Editing an antibody Fv against a cyanobacterial signal peptidase I

The target was signal peptidase I from Cyanophyceae, an enzyme that cleaves signal peptides from exported proteins.

Target sequence: MLNKTRIFGGAVSGLFGLFWVNTSLAITCDRTNFESRYLVSGSMLPTLQIDDRVIIDKLIYRSTKPKRGDIILFNPTPALEQQNFKDPFIHRVIGLPGERIQVKKGKVFINRKPLTENYLSEPPKYNWGPIKIPANSYAVLGDNRNNSYDSHYWGFLPRNLIIGKAISIWFPPERKRSLINSPLPNCPLF

Starting Fv: VH: EVQLVESGGGLVQPGGSLRLSCAASGFTLGNYLIHWVRQAPGKGLEWVAKIKAAYRTTYYADSVKGRFTISADTSKNTAYLQMNSLRAEDTAVYYCSRDEILGLLLVMAYWGQGTLVTVSS VL: DIQMTQSPSSLSASVGDRVTITCRASQDIRYKLAWYQQKPGKAPKLLIYSASTLQSGVPSRFSGSRSGTDFTLTISSLQPEDFATYYCQQAYNLRIATFGQGTKVEIK

In silico complex, binder last:
Amino acid sequence: MLNKTRIFGGAVSGLFGLFWVNTSLAITCDRTNFESRYLVSGSMLPTLQIDDRVIIDKLIYRSTKPKRGDIILFNPTPALEQQNFKDPFIHRVIGLPGERIQVKKGKVFINRKPLTENYLSEPPKYNWGPIKIPANSYAVLGDNRNNSYDSHYWGFLPRNLIIGKAISIWFPPERKRSLINSPLPNCPLF
Amino acid sequence: EVQLVESGGGLVQPGGSLRLSCAASGFTLGNYLIHWVRQAPGKGLEWVAKIKAAYRTTYYADSVKGRFTISADTSKNTAYLQMNSLRAEDTAVYYCSRDEILGLLLVMAYWGQGTLVTVSS
Amino acid sequence: DIQMTQSPSSLSASVGDRVTITCRASQDIRYKLAWYQQKPGKAPKLLIYSASTLQSGVPSRFSGSRSGTDFTLTISSLQPEDFATYYCQQAYNLRIATFGQGTKVEIK
Repeated sequence: MLNKTRIFGGAVSGLFGLFWVNTSLAITCDRTNFESRYLVSGSMLPTLQIDDRVIIDKLIYRSTKPKRGDIILFNPTPALEQQNFKDPFIHRVIGLPGERIQVKKGKVFINRKPLTENYLSEPPKYNWGPIKIPANSYAVLGDNRNNSYDSHYWGFLPRNLIIGKAISIWFPPERKRSLINSPLPNCPLF
Repeated sequence: EVQLVESGGGLVQPGGSLRLSCAASGFTLGNYLIHWVRQAPGKGLEWVAKIKAAYRTTYYADSVKGRFTISADTSKNTAYLQMNSLRAEDTAVYYCSRDEILGLLLVMAYWGQGTLVTVSS
Repeated sequence: DIQMTQSPSSLSASVGDRVTITCRASQDIRYKLAWYQQKPGKAPKLLIYSASTLQSGVPSRFSGSRSGTDFTLTISSLQPEDFATYYCQQAYNLRIATFGQGTKVEIK
């Protein structure tokens, strides 16, 4: 059973009719460990485009920890909920628990060492920190560095709000590709 | 009650320096984006800089980058604009404002009364 | 960068007139636009956000609308206290705020 729900962009329109499925099915993997999400935000440009549909792996972080460079789906923090953000966000993990993060002179510095970021189309045009990332929390930034409502505005993301890892773009067909360096999970229903 | 009060404006010669203050009351300054917006005599509004003090996040307009520094002292609930290498075109009323999320927008709902900076020989 | 172009730069009107001010964005900014009123010697005051939503305490004679990249502020029946300069501001770009050049509404 694939869960096709819209994410990001305000109105959750309640996609009732999408349970008609596809159906159906000899199931060789547990589809409840994965979901498809539809992008309505430009915060991950150029990596994720508006209207991309991405597969989220909800199982990977039950046995592993988020790594630098992972693209993750996460629920709003309590502070973001107070600002009336109710839908999940999708950003890249840039800072790990306990690290010192700073943005200056167009670069991210982790523990005073510059981070190479080949996925950016332009460098950050802001300063941030230096600041230490709390235990069990992450710094997340959009790839559209200069137009992303992310950690440099609202702070750090607690581990428990992370839903899963974005692993592939599956639609539109011309943008179909893996977002990870390892083989995609063997789930033939994708 | 949310209030913002600017101070530190005055007359200064070209090449000189001034430090503006934005004293905040009725809210914790570090939890909000604080802007400086200026208005030259008879002209429109021009955004200058912003800060989120809790995370030391700053942005600058290209016209002031390298000359102006925005900062904050959260223990005094006050933001600052250090203006160096001042030019005649920096002559303006300088406002501070608090950014606010209204309808999922970042907009300036609260403004101070402004402080005048005159850069003249 | 997003540019905001207001028109007209000024207008003269009488109390009771319907006044329309327009603001054009150089690119699609969706509904992420605010309108401000500024009286001489005073700070700007937020009137409208999200293109059409009135800020608390703003009289219902003010309204905003959007058609593509064109935004309109309307004052349905101009009052003496409405003689001011009006600015639009894009709120689409999170890095910088961009204001239109302003529209001065003067008494005829």

The site was mostly loop, comprising Asn84 and Phe85, Lys125 to Pro130, Arg145 to Tyr149, and Gly155, with helical Gln83, His152, Tyr153 and Trp154 and the strand residue Ile131. Binder residues are labelled VH or VL and numbered sequentially along each chain; unlabelled residues are the target's. All structures and effects on binding were computed from predicted interfaces, and none was measured.

1. VH K52L was a poorer predicted binder than the starting design. VH Lys52, in CDR-H2, had hydrogen-bonded to the backbone of Tyr153. A leucine side chain cannot donate that bond, which may be why the variant could not be docked with confidence.

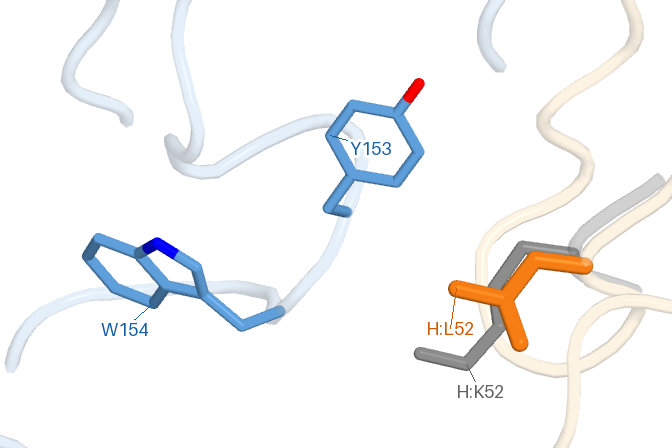
VH K52L near Tyr153 and Trp154, with the old side chain in gray, the new one in orange and target residues in blue. In every panel, a dashed line is a polar contact in that particular model; the text goes by what most predictions agree on, which may be fewer bonds.

2. VL L94G also gave a poorer predicted binder. In CDR-L3, VL Leu94 had lain against Asn147, Ser148, Tyr149 and Tyr153, its backbone hydrogen-bonding to Asn147 and Tyr153. With glycine no reliable pose emerged, plausibly because it removes that packing and loosens the loop.

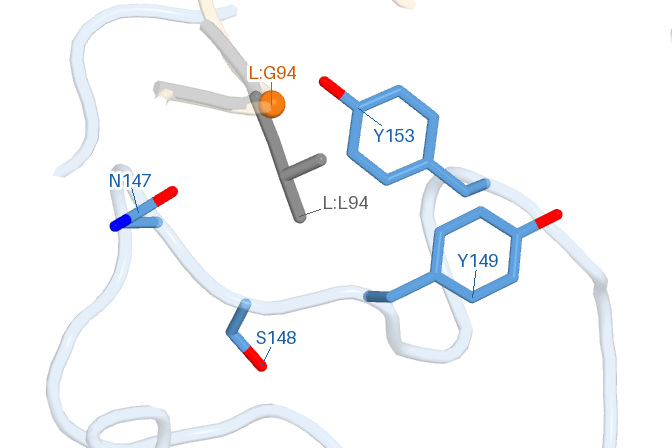
VL L94G, laid onto the earlier pose, with Asn147, Ser148, Tyr149 and Tyr153.

3. VH L106F made a far better predicted binder and became the current lead. This CDR-H3 position packed on Tyr149 both before and after, and VH Tyr59 gained a contact with Lys125. A phenyl ring probably offers Tyr149 a broader, flatter surface than leucine does.

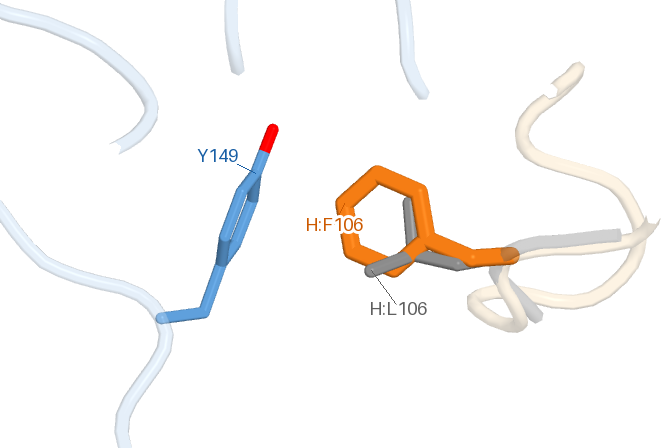
VH L106F beside Tyr149.

4. With VH I101Y, the Fv was a far poorer predicted binder than the current lead. VH Ile101 in CDR-H3 had touched Gln83 and Phe85, whereas tyrosine kept only Phe85. VH Lys50 and VH Lys52 gained contacts around Tyr149 and Tyr153, but VH Tyr55 and VH Arg56 lost their backbone bonds to Gly129. The larger ring seems to have shifted the Fv at the expense of that edge.

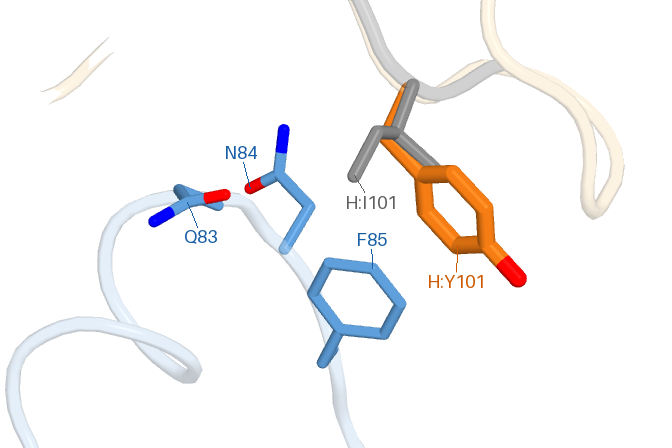
VH I101Y near Gln83, Asn84 and Phe85, with the old binder laid onto the new pose.

5. VH L104G yielded a poorer predicted binder. VH Leu104, also in CDR-H3, had rested on Asn84 and Phe85, and glycine made no lasting contact. VH Tyr59 also left Lys125. The Phe85 patch apparently benefits from a hydrophobic side chain to cover it.

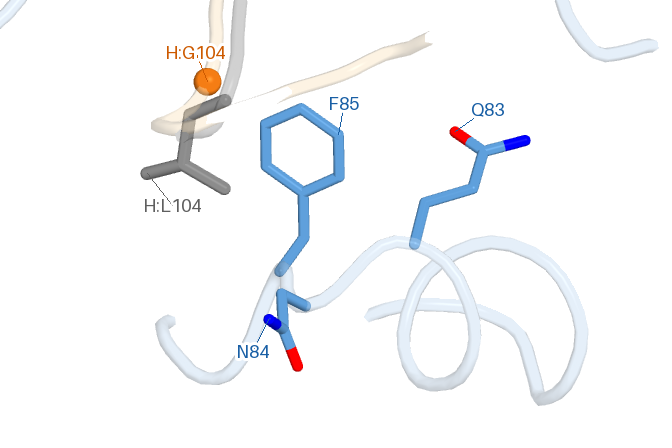
VH L104G near Gln83, Asn84 and Phe85.

6. The combination VH L33V/Y55F/I101H was a far poorer predicted binder, and its placement was uncertain. VH Leu33 in CDR-H1 had packed on Tyr153. VH Tyr55 in CDR-H2 had packed on Tyr153, Trp154 and Gly155, bonding to Trp128 and Gly129 through its backbone and to the Trp154 backbone through its hydroxyl. Phenylalanine lacks that hydroxyl, but the shorter valine or the polar histidine facing Phe85 could equally have contributed.

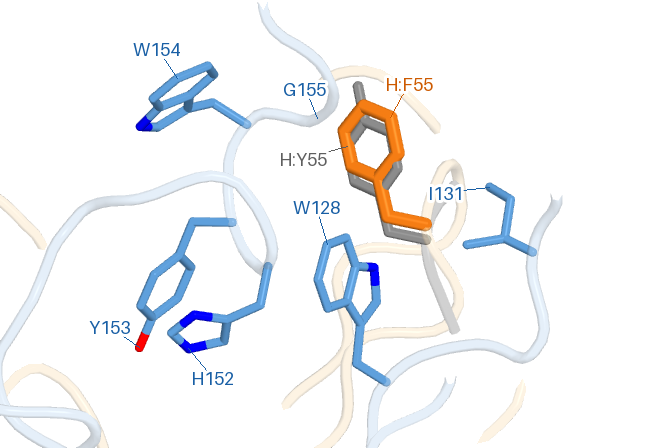
VH Y55F with Trp128, Ile131 and His152 to Gly155.

7. A poorer predicted binder came from VH T58Y. VH Thr58 in CDR-H2 had held Asn127 by both a main-chain and a side-chain hydrogen bond. Tyrosine preserved the first but traded the second for packing, and VH Tyr59 lost Lys125. A short hydroxyl side chain appears better placed for the asparagine.

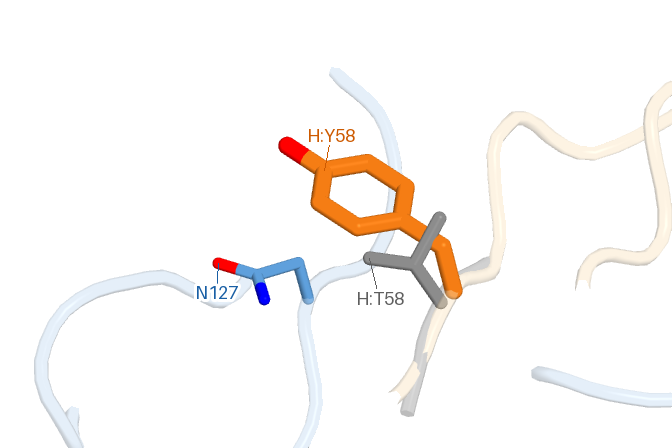
VH T58Y beside Asn127.

8. VH L33Y/T57H/T58N produced a far poorer predicted binder with no dependable pose. It enlarged the residue against Tyr153 and replaced two CDR-H2 threonines: VH Thr57, which had packed on His152 and bonded to its backbone, and VH Thr58, the partner of Asn127. Crowding and lost hydrogen bonds were both plausible, and no single edit could be blamed.

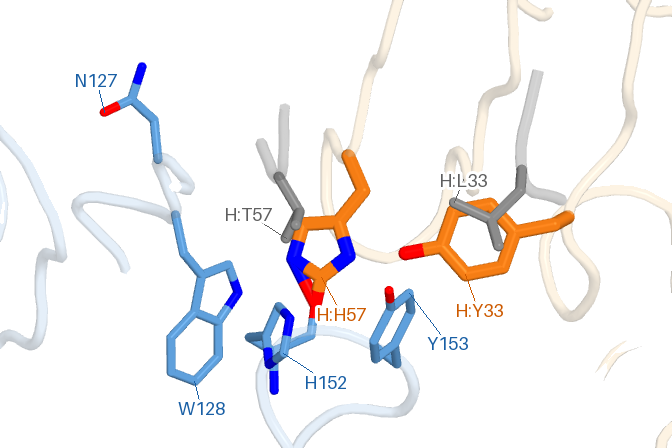
VH T57H and L33Y with Asn127, Trp128, His152 and Tyr153.

9. On its own, VH Y55A gave a far poorer predicted binder. Alanine has neither the ring that lay along Tyr153, Trp154 and Gly155 nor the hydroxyl that reached the Trp154 backbone. The complex was no longer modelled confidently, suggesting that this side chain anchored CDR-H2.

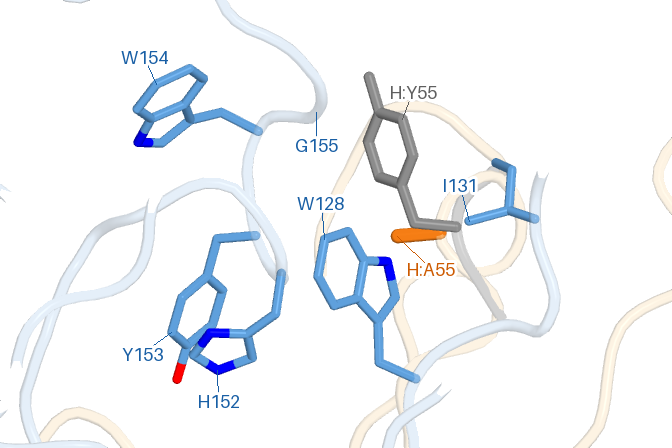
VH Y55A with Trp128, Ile131 and His152 to Gly155.

10. VH R56Y/G103N with VL N93S was a poorer predicted binder. VH Tyr56 still packed on Gly129 but lacked the arginine's hydrogen bonds to the Gly129 and Pro130 backbones. VH Asn103 made a main-chain bond with Gln83 where glycine had made no steady contact, while VL Ser93 gave up the asparagine's faint touch on Asn146 and Asn147. Packing on Lys125, Asn84 and Phe85 also diminished. The losses presumably outweighed the new bond, though the edits could not be separated.

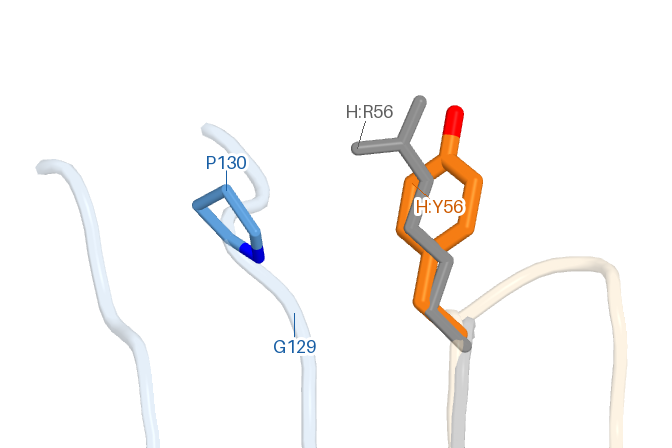
VH R56Y beside Gly129 and Pro130.

11. VH T57I left the Fv a far poorer predicted binder, without a trustworthy pose. Isoleucine is branched like threonine but is larger and has no hydroxyl. Losing the bond to the His152 backbone, crowding the spot, or both could account for the result.

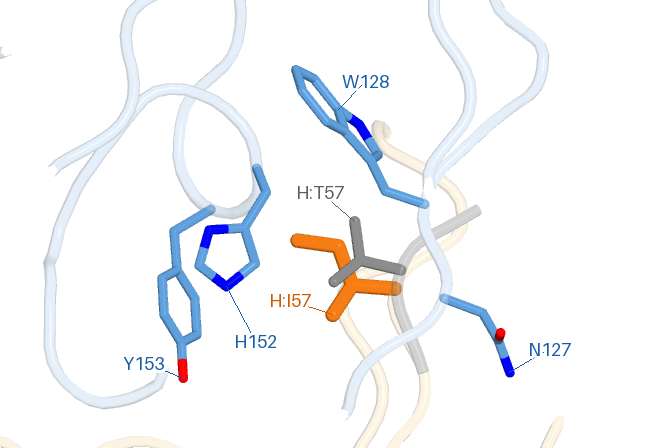
VH T57I with Asn127, Trp128, His152 and Tyr153.

12. VL N93Q was a better predicted binder and took over as the current lead, retaining VH L106F. In CDR-L3, the asparagine had only grazed Asn146 and Asn147, and the longer glutamine grazed Asn147 alone. The contacts did not explain the gain.

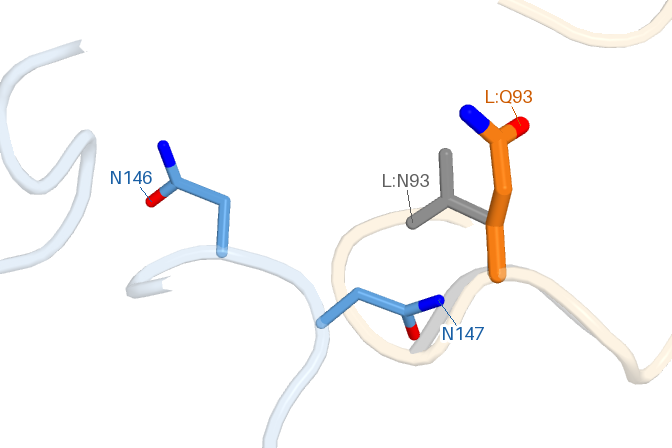
VL N93Q near Asn146 and Asn147.

13. Against that lead, VH T57W was a far poorer predicted binder, and its docking was unresolved. An indole is much bulkier than the threonine that had fitted against His152. Together with the isoleucine result, this suggested a spot suited to a small hydrogen-bonding residue.

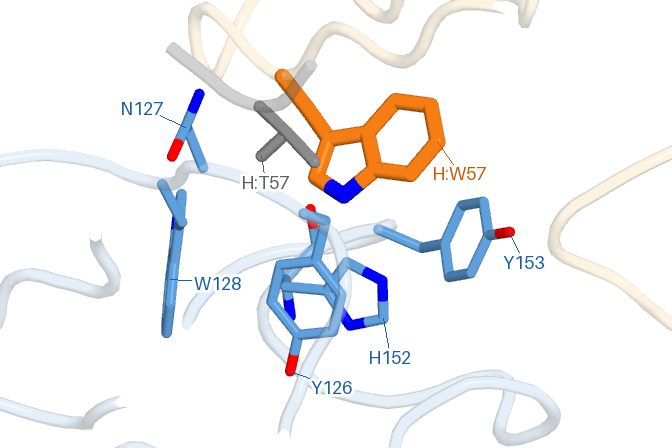
VH T57W with Tyr126, Asn127, Trp128, His152 and Tyr153.

14. VH Y55Q resulted in a far poorer predicted binder. Glutamine kept the backbone bond to Trp128 and packed along His152 to Gly155, but the tyrosine's bonds to Gly129 and the Trp154 backbone were gone. Merely occupying the space seemed insufficient, and the rigid ring probably positioned both hydroxyl and main chain.

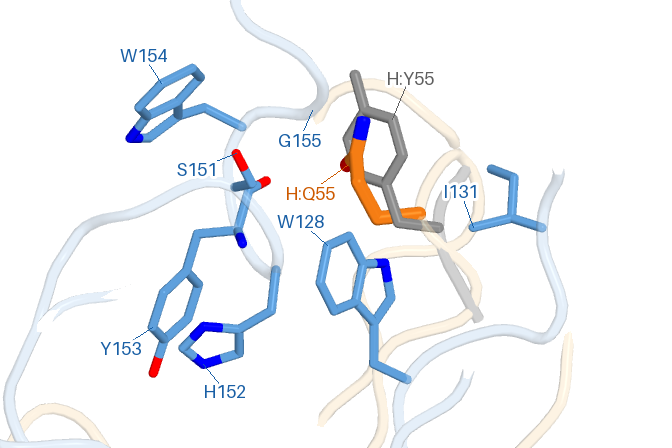
VH Y55Q with Trp128, Ile131 and Ser151 to Gly155.

15. VH L33G/K52R/Y55D was likewise a far poorer predicted binder and could not be placed reliably. All three original residues had contacted Tyr153. Glycine removed one packing partner, arginine changed the reach of a hydrogen-bond donor, and aspartate put a charge against an aromatic surface. Losing VH Tyr55 might have sufficed, given the single edits there, but this variant did not isolate it.

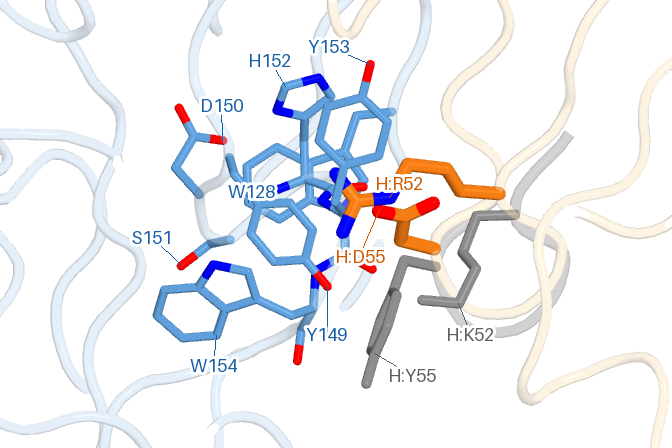
VH Y55D and K52R, laid onto the earlier pose, with Trp128 and Tyr149 to Trp154.

16. VH G30S/A54E with VL I96M gave a better predicted binder, which became the current lead. VH position 30 in CDR-H1 and VL position 96 in CDR-L3 had no persistent target contact before or after, and VH position 54 in CDR-H2 only brushed Ile131 as either residue. An effect on loop shape was conceivable, but the contacts neither explained the gain nor singled out an edit.

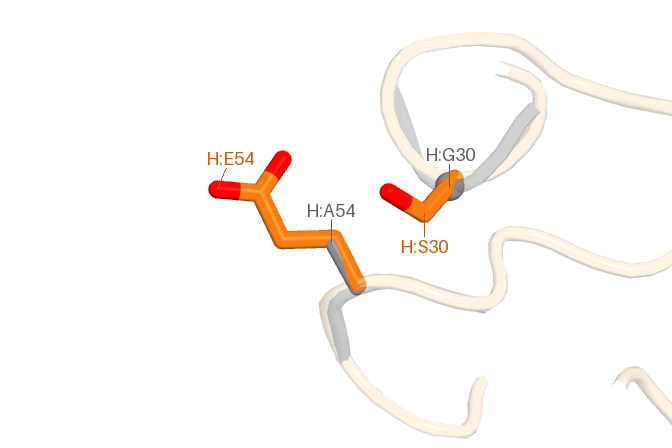
VH A54E and G30S, with no target residue close enough to be drawn.

17. VL R95G was a far poorer predicted binder. VL Arg95 in CDR-L3 had packed on Lys125 and Asn146, despite sharing the lysine's positive charge. Glycine removed that repulsion but kept only the main-chain bond with Asn146. VH Tyr59 gained a bond to Tyr153 and lost Lys125, and VH Leu104 lost Asn84. The arginine's packing, or its steadying of the loop, apparently outweighed any charge penalty.

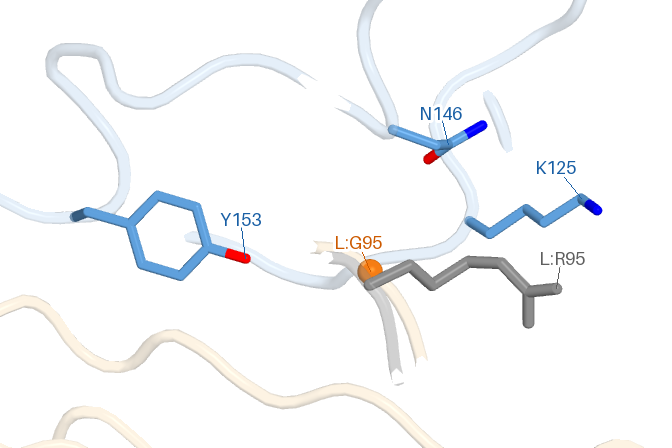
VL R95G with Lys125, Asn146 and Tyr153.

The best design was variant 16, carrying VH G30S/A54E/L106F and VL N93Q/I96M. It was a far better predicted binder than the start, with a confidently modelled interface.

Final Fv: VH: EVQLVESGGGLVQPGGSLRLSCAASGFTLSNYLIHWVRQAPGKGLEWVAKIKAEYRTTYYADSVKGRFTISADTSKNTAYLQMNSLRAEDTAVYYCSRDEILGLLFVMAYWGQGTLVTVSS VL: DIQMTQSPSSLSASVGDRVTITCRASQDIRYKLAWYQQKPGKAPKLLIYSASTLQSGVPSRFSGSRSGTDFTLTISSLQPEDFATYYCQQAYQLRMATFGQGTKVEIK

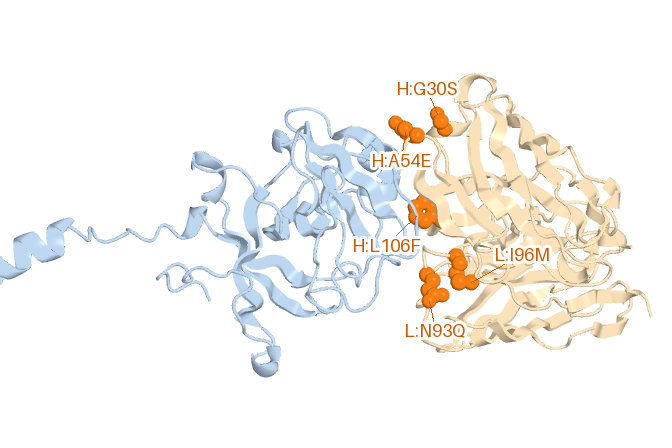
The final complex, with the target in pale blue, the binder in pale orange and side chains that differ from the start as orange spheres.

For this target, the predictions favored a CDR-H2 rich in hydrogen bonds: VH Lys52 reaching the Tyr153 backbone, VH Tyr55 supplying a ring and hydroxyl along Tyr153 to Gly155, and small hydroxyl side chains at VH Thr57 and VH Thr58 for His152 and Asn127. VH Leu33, Lys50, Arg56 and Tyr59 supported this surface, although none was edited alone. In CDR-H3 they favored aliphatic VH Ile101 and VH Leu104 over Phe85, and aromatic VH Phe106 on Tyr149. In CDR-L3, they favored VL Leu94 along Asn147 to Tyr149 and the long VL Arg95 against Lys125 and Asn146. Edits at the rim could help, for reasons that remained unclear. The changes they disfavored were replacing VH Tyr55 or VH Lys52, adding bulk at VH positions 57, 58 or 101, and trimming packed side chains to glycine, even to relieve a like charge.